# Substitutions in an antibody Fv against Pseudonocardia SigM

The binder covers a largely helical surface of the RNA polymerase sigma factor SigM from Pseudonocardia. Its heavy chain (HC) sits over a short loop and the flanking helices in the target's C-terminal portion, while its light chain (LC) reaches toward the N-terminal helices.

Target sequence: MTTVDRPPRPAAPDLDEVFRRYADRLWSVALRMLGDPGEAEDAVQEAFLAALRSPGFRGDAAAGTWLHRILVNGCVDRIRAAGRRRGHTRSTTPAVASDPAGRLVTRLAVDEALARLPADQRAAVVLVDGLGYSVAETAAIVGVPPGTIKSRCARGRRRLAGFLGHLREDDR

Starting Fv: VH: QVQLVQSGAEVKKPGASVKVSCKASGYTFDDYNLHWVRQAPGQGLEWMGRINISSGIKKYAPRLQDRVTMTRDTSTSTVYMELSSLRSEDTAVYYCARSDFFSFDYWGQGTTVTVSS VL: DVVMTQSPLSLPVTLGQPASISCKSSQSSLYFNVNANLNWFQQRPGQSPRRLIYEVSNRASGVPDRFSGSGSGTDFTLKISRVEAEDVGVYYCMQANFYLATFGQGTRLEIK

In silico complex, binder last:
């Protein structure tokens, strides 16, 4: 009598290969959300560490998607933590650097303008406009009402248009 | 209850344009993204693009980018899809769909567009 | 470009028997949300598509428990444990991310 062999469980993902495939993309998301290269690098590293420690991590079934979720949530948590410490001075302020009043729009200028937004407005604009999340999805991720996300996006878009002179949205 | 109600069937000649409407009800219109998906006779589903209702920002499928335009009117809770320079290959049923975390939870009834000379 | 490949494209099934539909993605590593955004839709004859499964394995509201989704990486499966007459139609997998959505070619399920 022949027993039916079960297929072996897929091997756990090679974390070095996962890091190589996703690191640049995750870092770009984190940089746009946090506005600071050092914070972005830390957030990406924390996302990989969280994946390693998670009891829910099960091979490569959701490795890329799971890392993206961890990163976005980690960035939101960092933004909330920074907001709670508003009365405390930090030496690294993304908006401290002097910005010449440039009228030309470049990819670097867009990233710099994003970094000058208040953190809550930047997160809303990046999630909605950059990553394509709806207002309702962004509200669920950030943990605020949809109306709050709408107002943050409206103010963030207006500030971006003022900084860049050319980023005028169709939205009123 | 969420409803997406589309405009009626259209017959067009090659080279013309068509504009299909999708009226949303039963939810907060500008909280969600809307997508357009088409299906040629006997063929599968083809994603055409999406519009973020809150921002007005659009993303189109690369194959259609030069010919498709999506707009919205928040005062009437309506999204529009316009396809220009029509060809016989554009004969299809056109659907609007609402997304929730990159999944289409509600679909319109479909609008048949026929392109014939 | 991402390609979603379904097999089989035509699936005749005896009533009451199981059915299985495969979906493979060509570029899992280029899209962060492939597994979380893998969806299955059912289109009955003459109707709009309806969502069956989202995020690989979660059944949408109102979908019978005879439908199940599974998979990882680039390989995904929709299973129907016992096919019923109302299951006739075309089944589509779709993956989406914040840039694009891409459908498989469809699998036509028929009762033989």
């Amino acid at each position: 009598m022949t027993t039916v062999d079960r297929p072996p469980r897929p091997a756990a993902p090679d974390l070095d290969e996962v890091f190589r495939r996703y690191a640049d993309r995750l870092w770009s998301v984190a940089l746009r959300m946090l506005g600071d290269p050092g914070e972005a690098e830390d957030a990406v590293q924390e996302a990989f560490l969280a994946a390693l420690r998670s009891p829910g991590f099960r091979g490569d079934a959701a490795a890329g998607t799971w890392l993206h979720r961890i990163l976005v949530n980690g960035c939101v948590d960092r933004i909330r933590a920074a907001g709670r410490r508003r009365g405390h001075t930090r030496s690294t302020t993304p908006a401290v650097a002097s910005d010449p009043a440039g009228r030309l729009v470049t990819r670097l200028a867009v990233d710099e303008a994003l970094a000058r937004l208040p953190a809550d407005q930047r997160a809303a604009v990046v999630l909605v406009d950059g990553l394509g999340y709806s207002v309702a999805e962004t509200a669920a991720i950030v943990g605020v009402p949809p109306g709050t996300i709408k107002s943050r996006c409206a103010r963030g878009r207006r500030r971006l248009a003022g900084f860049l002179g050319h980023l005028r949205e169709d939205d009123r | 209850q969420v409803q997406l109600v589309q405009s009626g069937a259209e017959v067009k000649k090659p080279g013309a344009s068509v504009k299909v409407s999708c009226k949303a009800s039963g939810y907060t219109f500008d909280d969600y993204n809307l997508h357009w998906v088409r299906q040629a006779p006997g063929q599968g589903l083809e994603w055409m693009g999406r519009i973020n209702i809150s921002s007005g920002i659009k993303k189109y499928a690369p194959r259609l980018q030069d010919r498709v335009t999506m707009t919205r009117d928040t005062s009437t809770s309506t999204v529009y899809m316009e396809l220009s320079s029509l060809r016989s290959e554009d004969t299809a049923v056109y659907y609007c769909a609402r997304s929730d975390f990159f999944s289409f939870d509600y679909w319109g009834q479909g609008t048949t567009v026929t392109v014939s000379s | 470009d991402v390609v979603m490949t379904q097999s089989p494209l035509s699936l005749p099934v005896t009533l009451g028997q199981p059915a299985s539909i495969s979906c493979k993605s060509s570029q899992s590593s280029l899209y962060f949300n492939v597994n979380a955004n893998l969806n299955w839709f059912q289109q009955r004859p003459g109707q709009s598509p309806r969502r069956l499964i989202y995020e690989v394995s979660n059944r949408a509201s109102g979908v019978p428990d005879r439908f199940s989704g599974s998979g990882s990486g680039t390989d995904f499966t929709l299973k129907i444990s016992r096919v019923e007459a109302e299951d006739v139609g075309v089944y589509y997998c779709m993956q989406a991310n914040f840039y694009l959505a891409t459908f498989g070619q469809g699998t036509r399920l028929e009762i033989k």

All structures and changes in binding described here are computed, not measured. Numbering is sequential along each chain rather than by an antibody scheme, and residues without an HC or LC label belong to the target. Each mutant is built on the incumbent, the best design so far, and compared with it.

## HC N33Q/S55Y

HC Asn33 in CDR-H1 hydrogen-bonds to the Gly132 backbone and rests against Ser134; HC Ser55 in CDR-H2 grazes Asp129 and Arg157. At first look, the pair seems to hurt predicted binding badly. No reliable pose emerges. Glutamine may overreach the backbone bond, or tyrosine may crowd its neighbours.

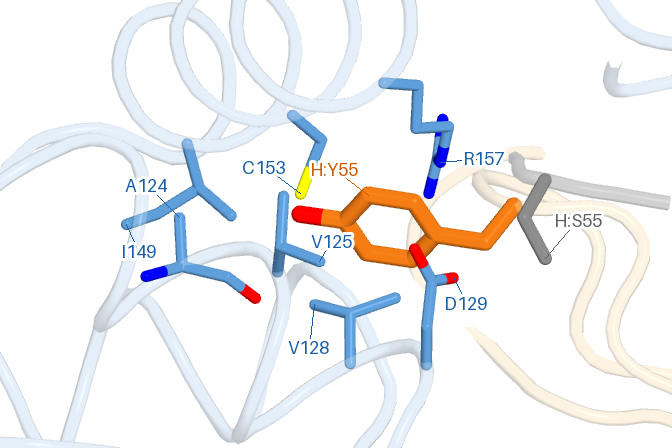
HC S55Y on the earlier pose near Asp129 and Arg157, with the old side chain gray, the new one orange and target residues blue. Each close-up shows one of several predicted models, with close polar atoms joined by dashes; some don't hold up in repeat predictions, and the text doesn't count them.

## HC S55Y/F102W

HC Ser55 again becomes tyrosine, while HC Phe102, which lies against Tyr133 from CDR-H3, becomes tryptophan. Introducing both sharply lowers predicted affinity. The complex cannot be placed confidently, and either larger ring could be responsible.

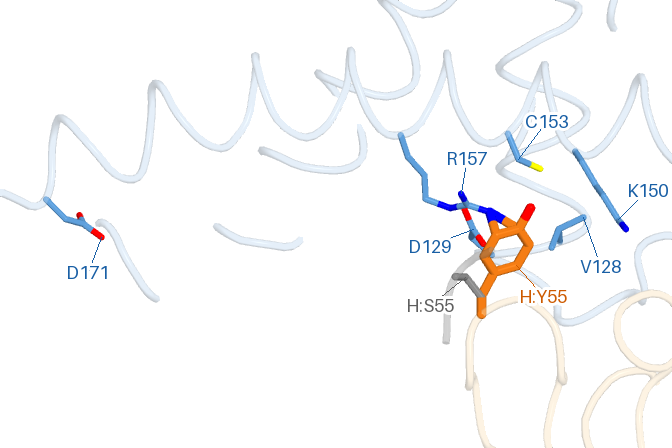
HC S55Y near Val128, Asp129 and Arg157.

## LC F32Y/A36N

In CDR-L1, LC Phe32 brushes Tyr22 and LC Ala36 makes a backbone hydrogen bond to Thr65. This mutant roughly matches the incumbent in modelled binding and is not kept. The pose shifts, leaving LC Tyr32 without a steady partner and LC Asn36 skimming Arg25, so the original contacts look dispensable.

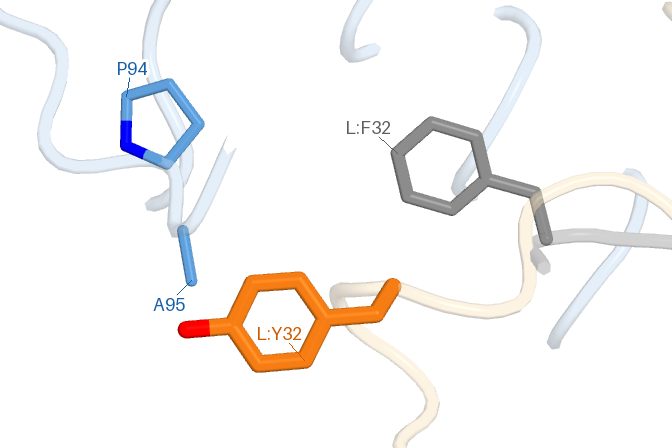
LC F32Y near Pro94 and Ala95, with the old binder overlaid on the new pose.

## HC S54Y / LC Y31I

HC Ser54 in CDR-H2 only just reaches Val135, Lys150 and Arg157; LC Tyr31 has no stable contact. In this mutant the predicted interaction is strengthened, making it the incumbent.

In a shifted pose, HC Tyr54 lies against Val135, Lys150, Cys153 and Arg157 and hydrogen-bonds to the Lys150 backbone. Its ring plausibly covers nonpolar surface that serine leaves exposed. LC Ile31 also meets Arg21 and Tyr22, and LC Phe98 gains Tyr133, so neither substitution can claim the gain alone.

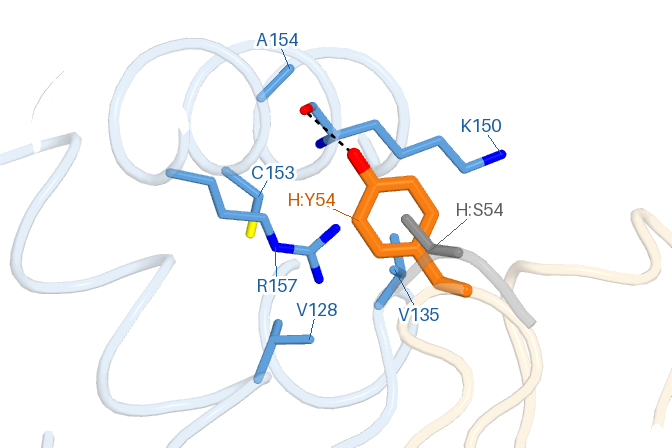
HC S54Y among Val135, Lys150, Cys153 and Arg157.

## LC N35D/Y99G

LC Asn35 grazes Gly64, and LC Tyr99 in CDR-L3 has no lasting partner. After both substitutions, computed affinity is about the same and the incumbent stays. Neither new residue engages the target, and the shifted pose separates LC Phe98 from Tyr133 at little apparent cost.

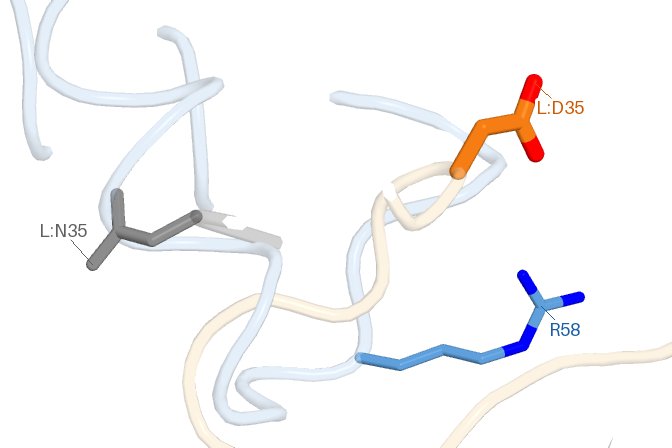
LC N35D near Arg58, with the old binder overlaid on the new pose.

## HC Y54L/F101Y

HC Tyr54 covers the patch around Lys150. HC Phe101 in CDR-H3 contacts Tyr133, Glu137 and Ile141, with a backbone hydrogen bond to Glu137. Changing both appears to damage predicted binding severely.

The pose shifts: HC Leu54 lacks the Arg157 contact and the Lys150 hydrogen bond, HC Tyr101 retains only packing against Glu137, and HC Asp31 loses its bond to Ser134. Removing a useful hydroxyl and adding one beside nonpolar surface could both contribute.

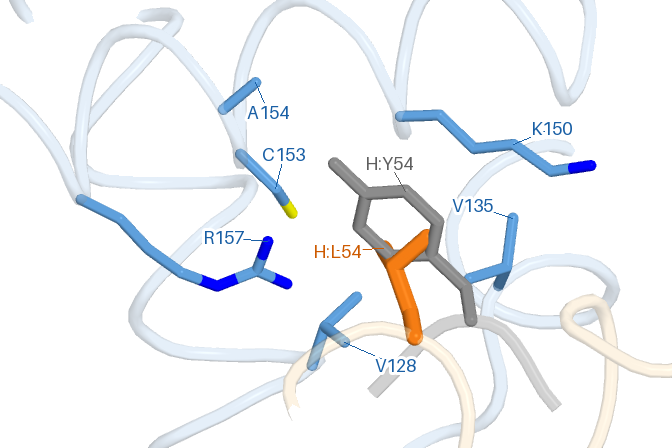
HC Y54L among Val135, Lys150, Cys153 and Arg157.

## LC I31Y/V34S

LC Ile31 leans on Arg21 and Tyr22; LC Val34 touches Tyr22 and Gly64 and pairs backbones with Thr65. Introducing these substitutions roughly maintains predicted affinity, and the incumbent stands. The pose adjusts, LC Tyr31 finds Phe57 and LC Ser34 disengages, suggesting that CDR-L1 has several comparable placements.

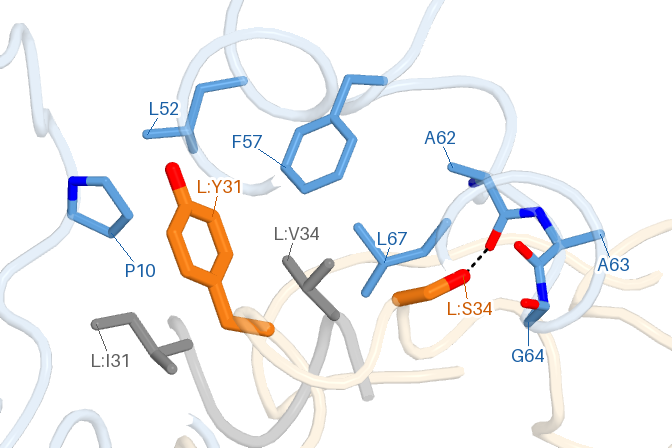
LC I31Y/V34S near Phe57 and Gly64, with the old binder overlaid on the new pose.

## HC N33Q / LC S29W

HC Asn33 engages Gly132 and Ser134, while LC Ser29 hydrogen-bonds to Arg21. The mutant falls far short of the incumbent in modelled binding and has no dependable pose. A second loss involving HC Gln33 suggests that amide reach matters, though that substitution is not isolated.

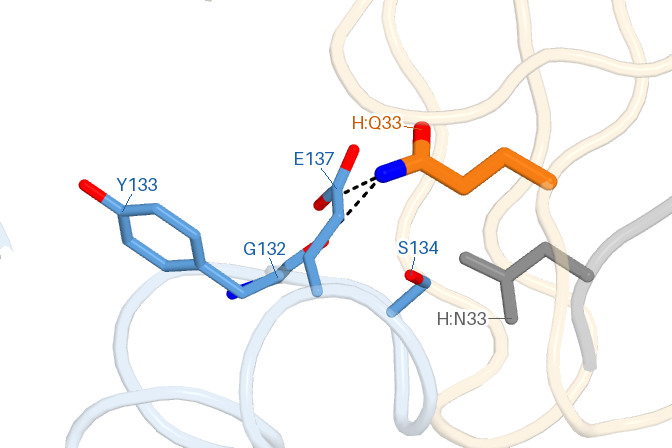
HC N33Q beside Gly132, Tyr133 and Ser134.

## HC D100K / LC A36T

HC Asp100 in CDR-H3 lightly touches the like-charged Glu137, and LC Ala36 now just brushes Thr65. In this mutant the predicted interaction is greatly weakened. Charge reversal looks attractive on paper, and without a trustworthy pose the loss remains unexplained.

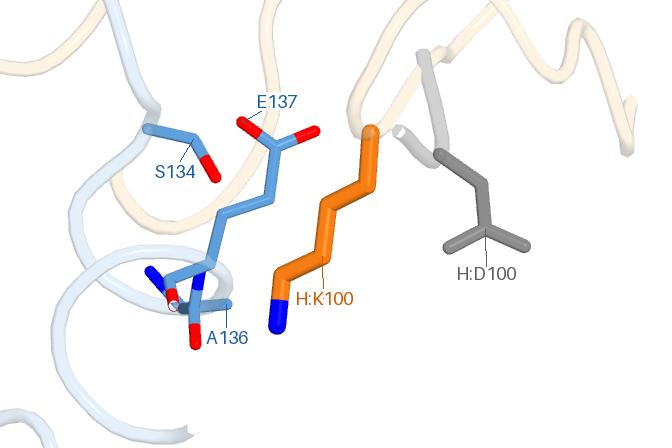
HC D100K on the earlier pose near Ala136 and Glu137.

## HC S55I/F101Y

HC Ser55 skims Val128, Asp129 and Arg157; HC Phe101 sits against Tyr133, Glu137 and Ile141. After these substitutions, expected affinity is far lower and the pose is uncertain. Bulk at HC 55 and a hydroxyl at HC 101 each feature in earlier losses, so both are suspect.

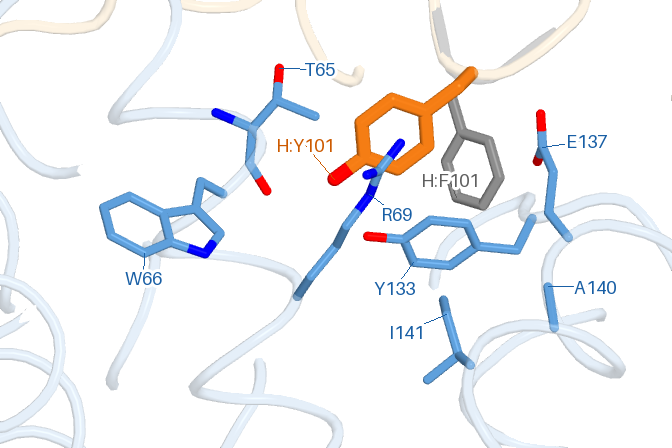
HC F101Y on the earlier pose near Tyr133, Glu137 and Ile141.

## HC D100Y / LC F32Y

HC Asp100 grazes Glu137, and LC Phe32 now lacks a steady contact. The pair seems to help predicted binding, and this mutant becomes the incumbent. HC Tyr100 settles against Ala136 and Glu137, while LC Tyr32 stays unengaged. Trading a repulsive carboxylate for a neutral packing surface is the likeliest explanation, although it is not tested alone.

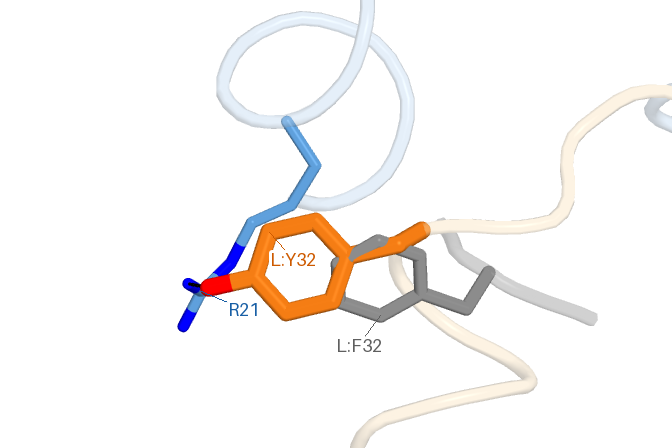
LC F32Y near Arg21.

## HC Y100R / LC V56W

HC Tyr100 covers Ala136 and Glu137; LC Val56 in CDR-L2 scarcely reaches Ala61. Introducing arginine and tryptophan lowers computed affinity steeply, leaving no convincing pose. As with lysine, a cation at HC 100 may fit poorly despite the nearby glutamate, but the tryptophan could also interfere.

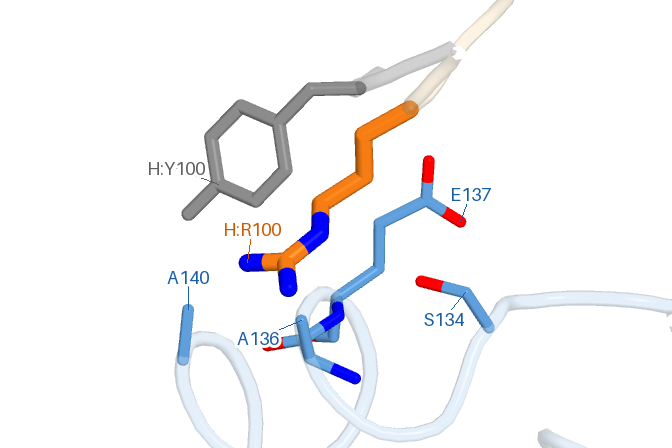
HC Y100R on the earlier pose near Ala136, Glu137 and Ala140.

## HC F101E / LC E55Y

HC Phe101 now contacts Ala140 as well as Tyr133, Glu137 and Ile141; LC Glu55 in CDR-L2 has no regular partner. This mutant underperforms the incumbent in predicted binding. HC Glu101 keeps the backbone bond to Glu137 but loses the packing and brings like charges close. LC Tyr55 meets Tyr22 and Arg25, hydrogen-bonding to the latter, apparently without compensating.

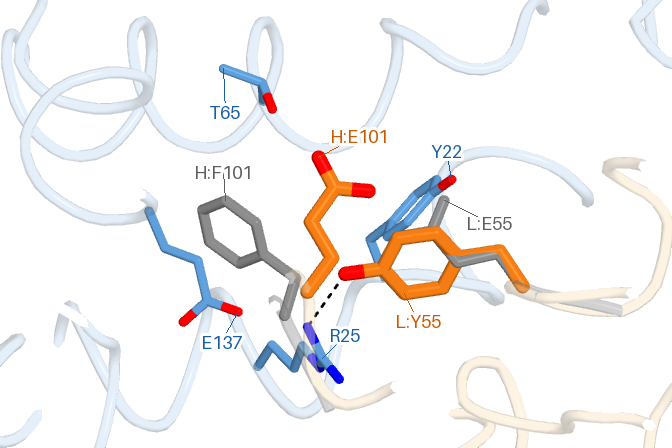
HC F101E / LC E55Y near Glu137, Tyr22 and Arg25, with the old binder overlaid on the new pose.

## LC N37D/N97D

Neither LC Asn37 in CDR-L1 nor LC Asn97 in CDR-L3 touches the target consistently. In this mutant the modelled interaction is stronger, and both substitutions are carried forward. The aspartates also lack steady partners, so contacts do not explain the gain. Longer-range electrostatics or altered loop shape are possibilities.

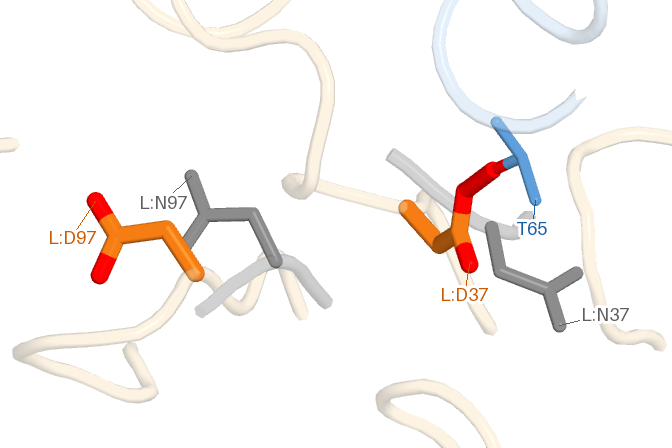
LC N37D/N97D with Thr65.

## HC F101R / LC D37T

HC Phe101 occupies the patch between Tyr133 and Ile141, while LC Asp37 has no stable contact. After both substitutions, predicted affinity is much lower. The Fv docks differently, with HC Arg101 forming a salt bridge to Asp24, lying against Trp27 and making a backbone bond to Glu41. Losing the phenyl ring probably removes an anchor for the original pose.

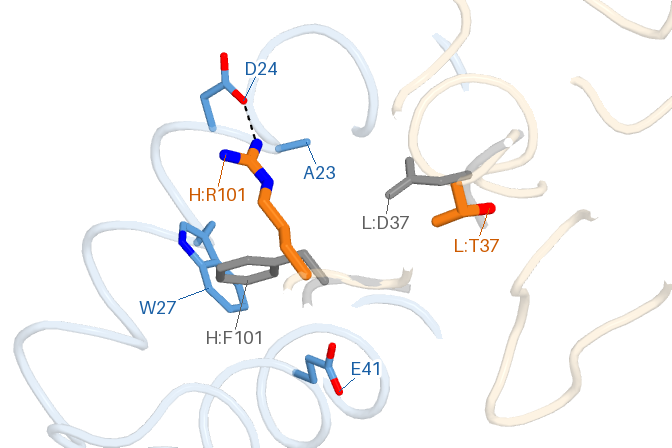
HC F101R / LC D37T with Asp24, Trp27 and Glu41, the old binder overlaid on the new pose.

## HC D30T/S55N

HC Asp30 in CDR-H1 forms a salt bridge with Lys150; HC Ser55 brushes Val128 and Asp129. The pair looks neutral for predicted binding and is not kept. HC Thr30 hydrogen-bonds to Lys150 and HC Asn55 to Asp129, perhaps offsetting the lost ion pair.

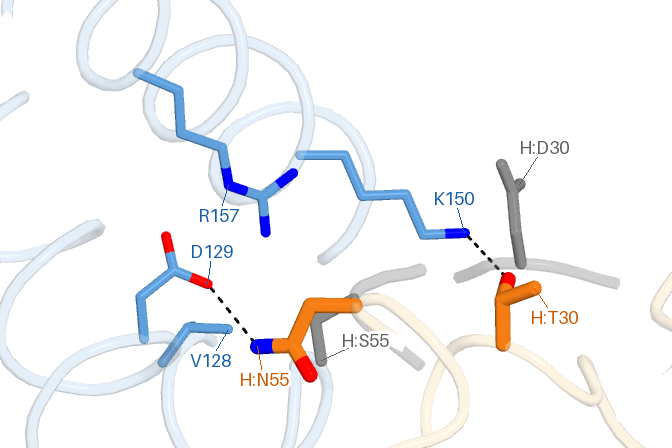
HC D30T/S55N near Lys150 and Asp129.

## LC I31K/V34R

In the incumbent, LC Ile31 only grazes Val18, and LC Val34 likewise Tyr22. Introducing two cations leaves expected affinity about level, so the incumbent remains. LC Lys31 skims Asp24 and LC Arg34 finds no steady partner, while LC Tyr32 gains a backbone bond to Asp24 and packing against Trp27. The loop again seems to exchange contacts without net benefit.

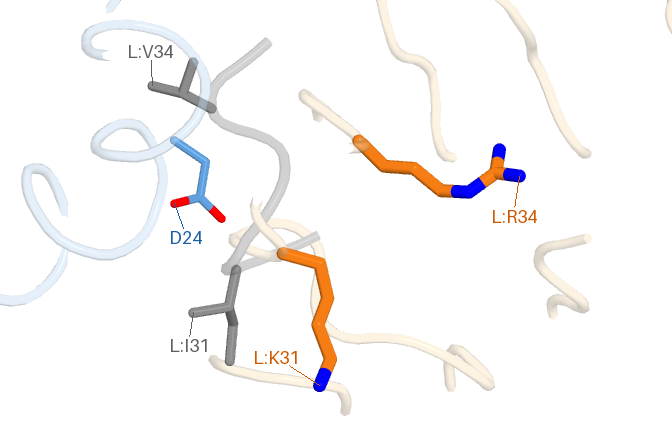
LC I31K/V34R near Asp24, with the old binder overlaid on the new pose.

## HC S54Y/D100Y with LC Y31I/F32Y/N37D/N97D

The best design overall carries these six substitutions and is predicted to bind far better than the starting Fv, with moderate confidence in its modelled interface.

Final Fv: VH: QVQLVQSGAEVKKPGASVKVSCKASGYTFDDYNLHWVRQAPGQGLEWMGRINIYSGIKKYAPRLQDRVTMTRDTSTSTVYMELSSLRSEDTAVYYCARSYFFSFDYWGQGTTVTVSS VL: DVVMTQSPLSLPVTLGQPASISCKSSQSSLIYNVNADLNWFQQRPGQSPRRLIYEVSNRASGVPDRFSGSGSGTDFTLKISRVEAEDVGVYYCMQADFYLATFGQGTRLEIK

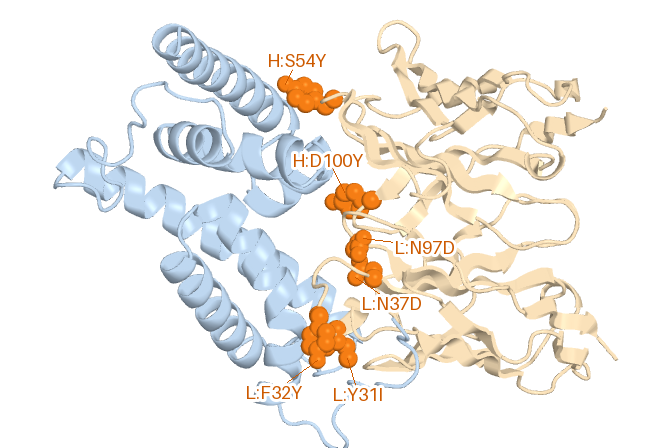
The final complex, with the target pale blue, the binder pale orange and side chains that differ from the start as orange spheres.

## What SigM wants from a binder

The predictions favor a heavy-chain grip on the stretch from Gly132 to Ile141 and on the helix bearing Lys150. Aromatic side chains supply most of the packing: HC Tyr54 against Val135, Lys150, Cys153 and Arg157, HC Tyr100 over Ala136 and Glu137, HC Phe101 across Tyr133, Glu137, Ala140 and Ile141, and HC Phe102 on Tyr133. LC Phe98 adds His68, Leu131 and Tyr133.

Short polar residues complete the grip. HC Asn33 and HC Asn52 hydrogen-bond to the target loop's backbone, and HC Asp31 makes backbone bonds from Ser134 to Ala136 while joining HC Asp30 in pairing with Lys150. Threonine at HC 30 is tolerated alongside asparagine at HC 55. On the light chain, the models favor aspartates at LC 37 and LC 97 together and accept varied side chains at LC 31, 32, 34 and 35.

The predictions argue most consistently against making HC Phe101 charged or more polar. They also discourage glutamine at HC 33, leucine at HC 54, bulky residues at HC 55 and cations at HC 100. Because every mutant carries two substitutions, each of these single-position preferences remains an inference.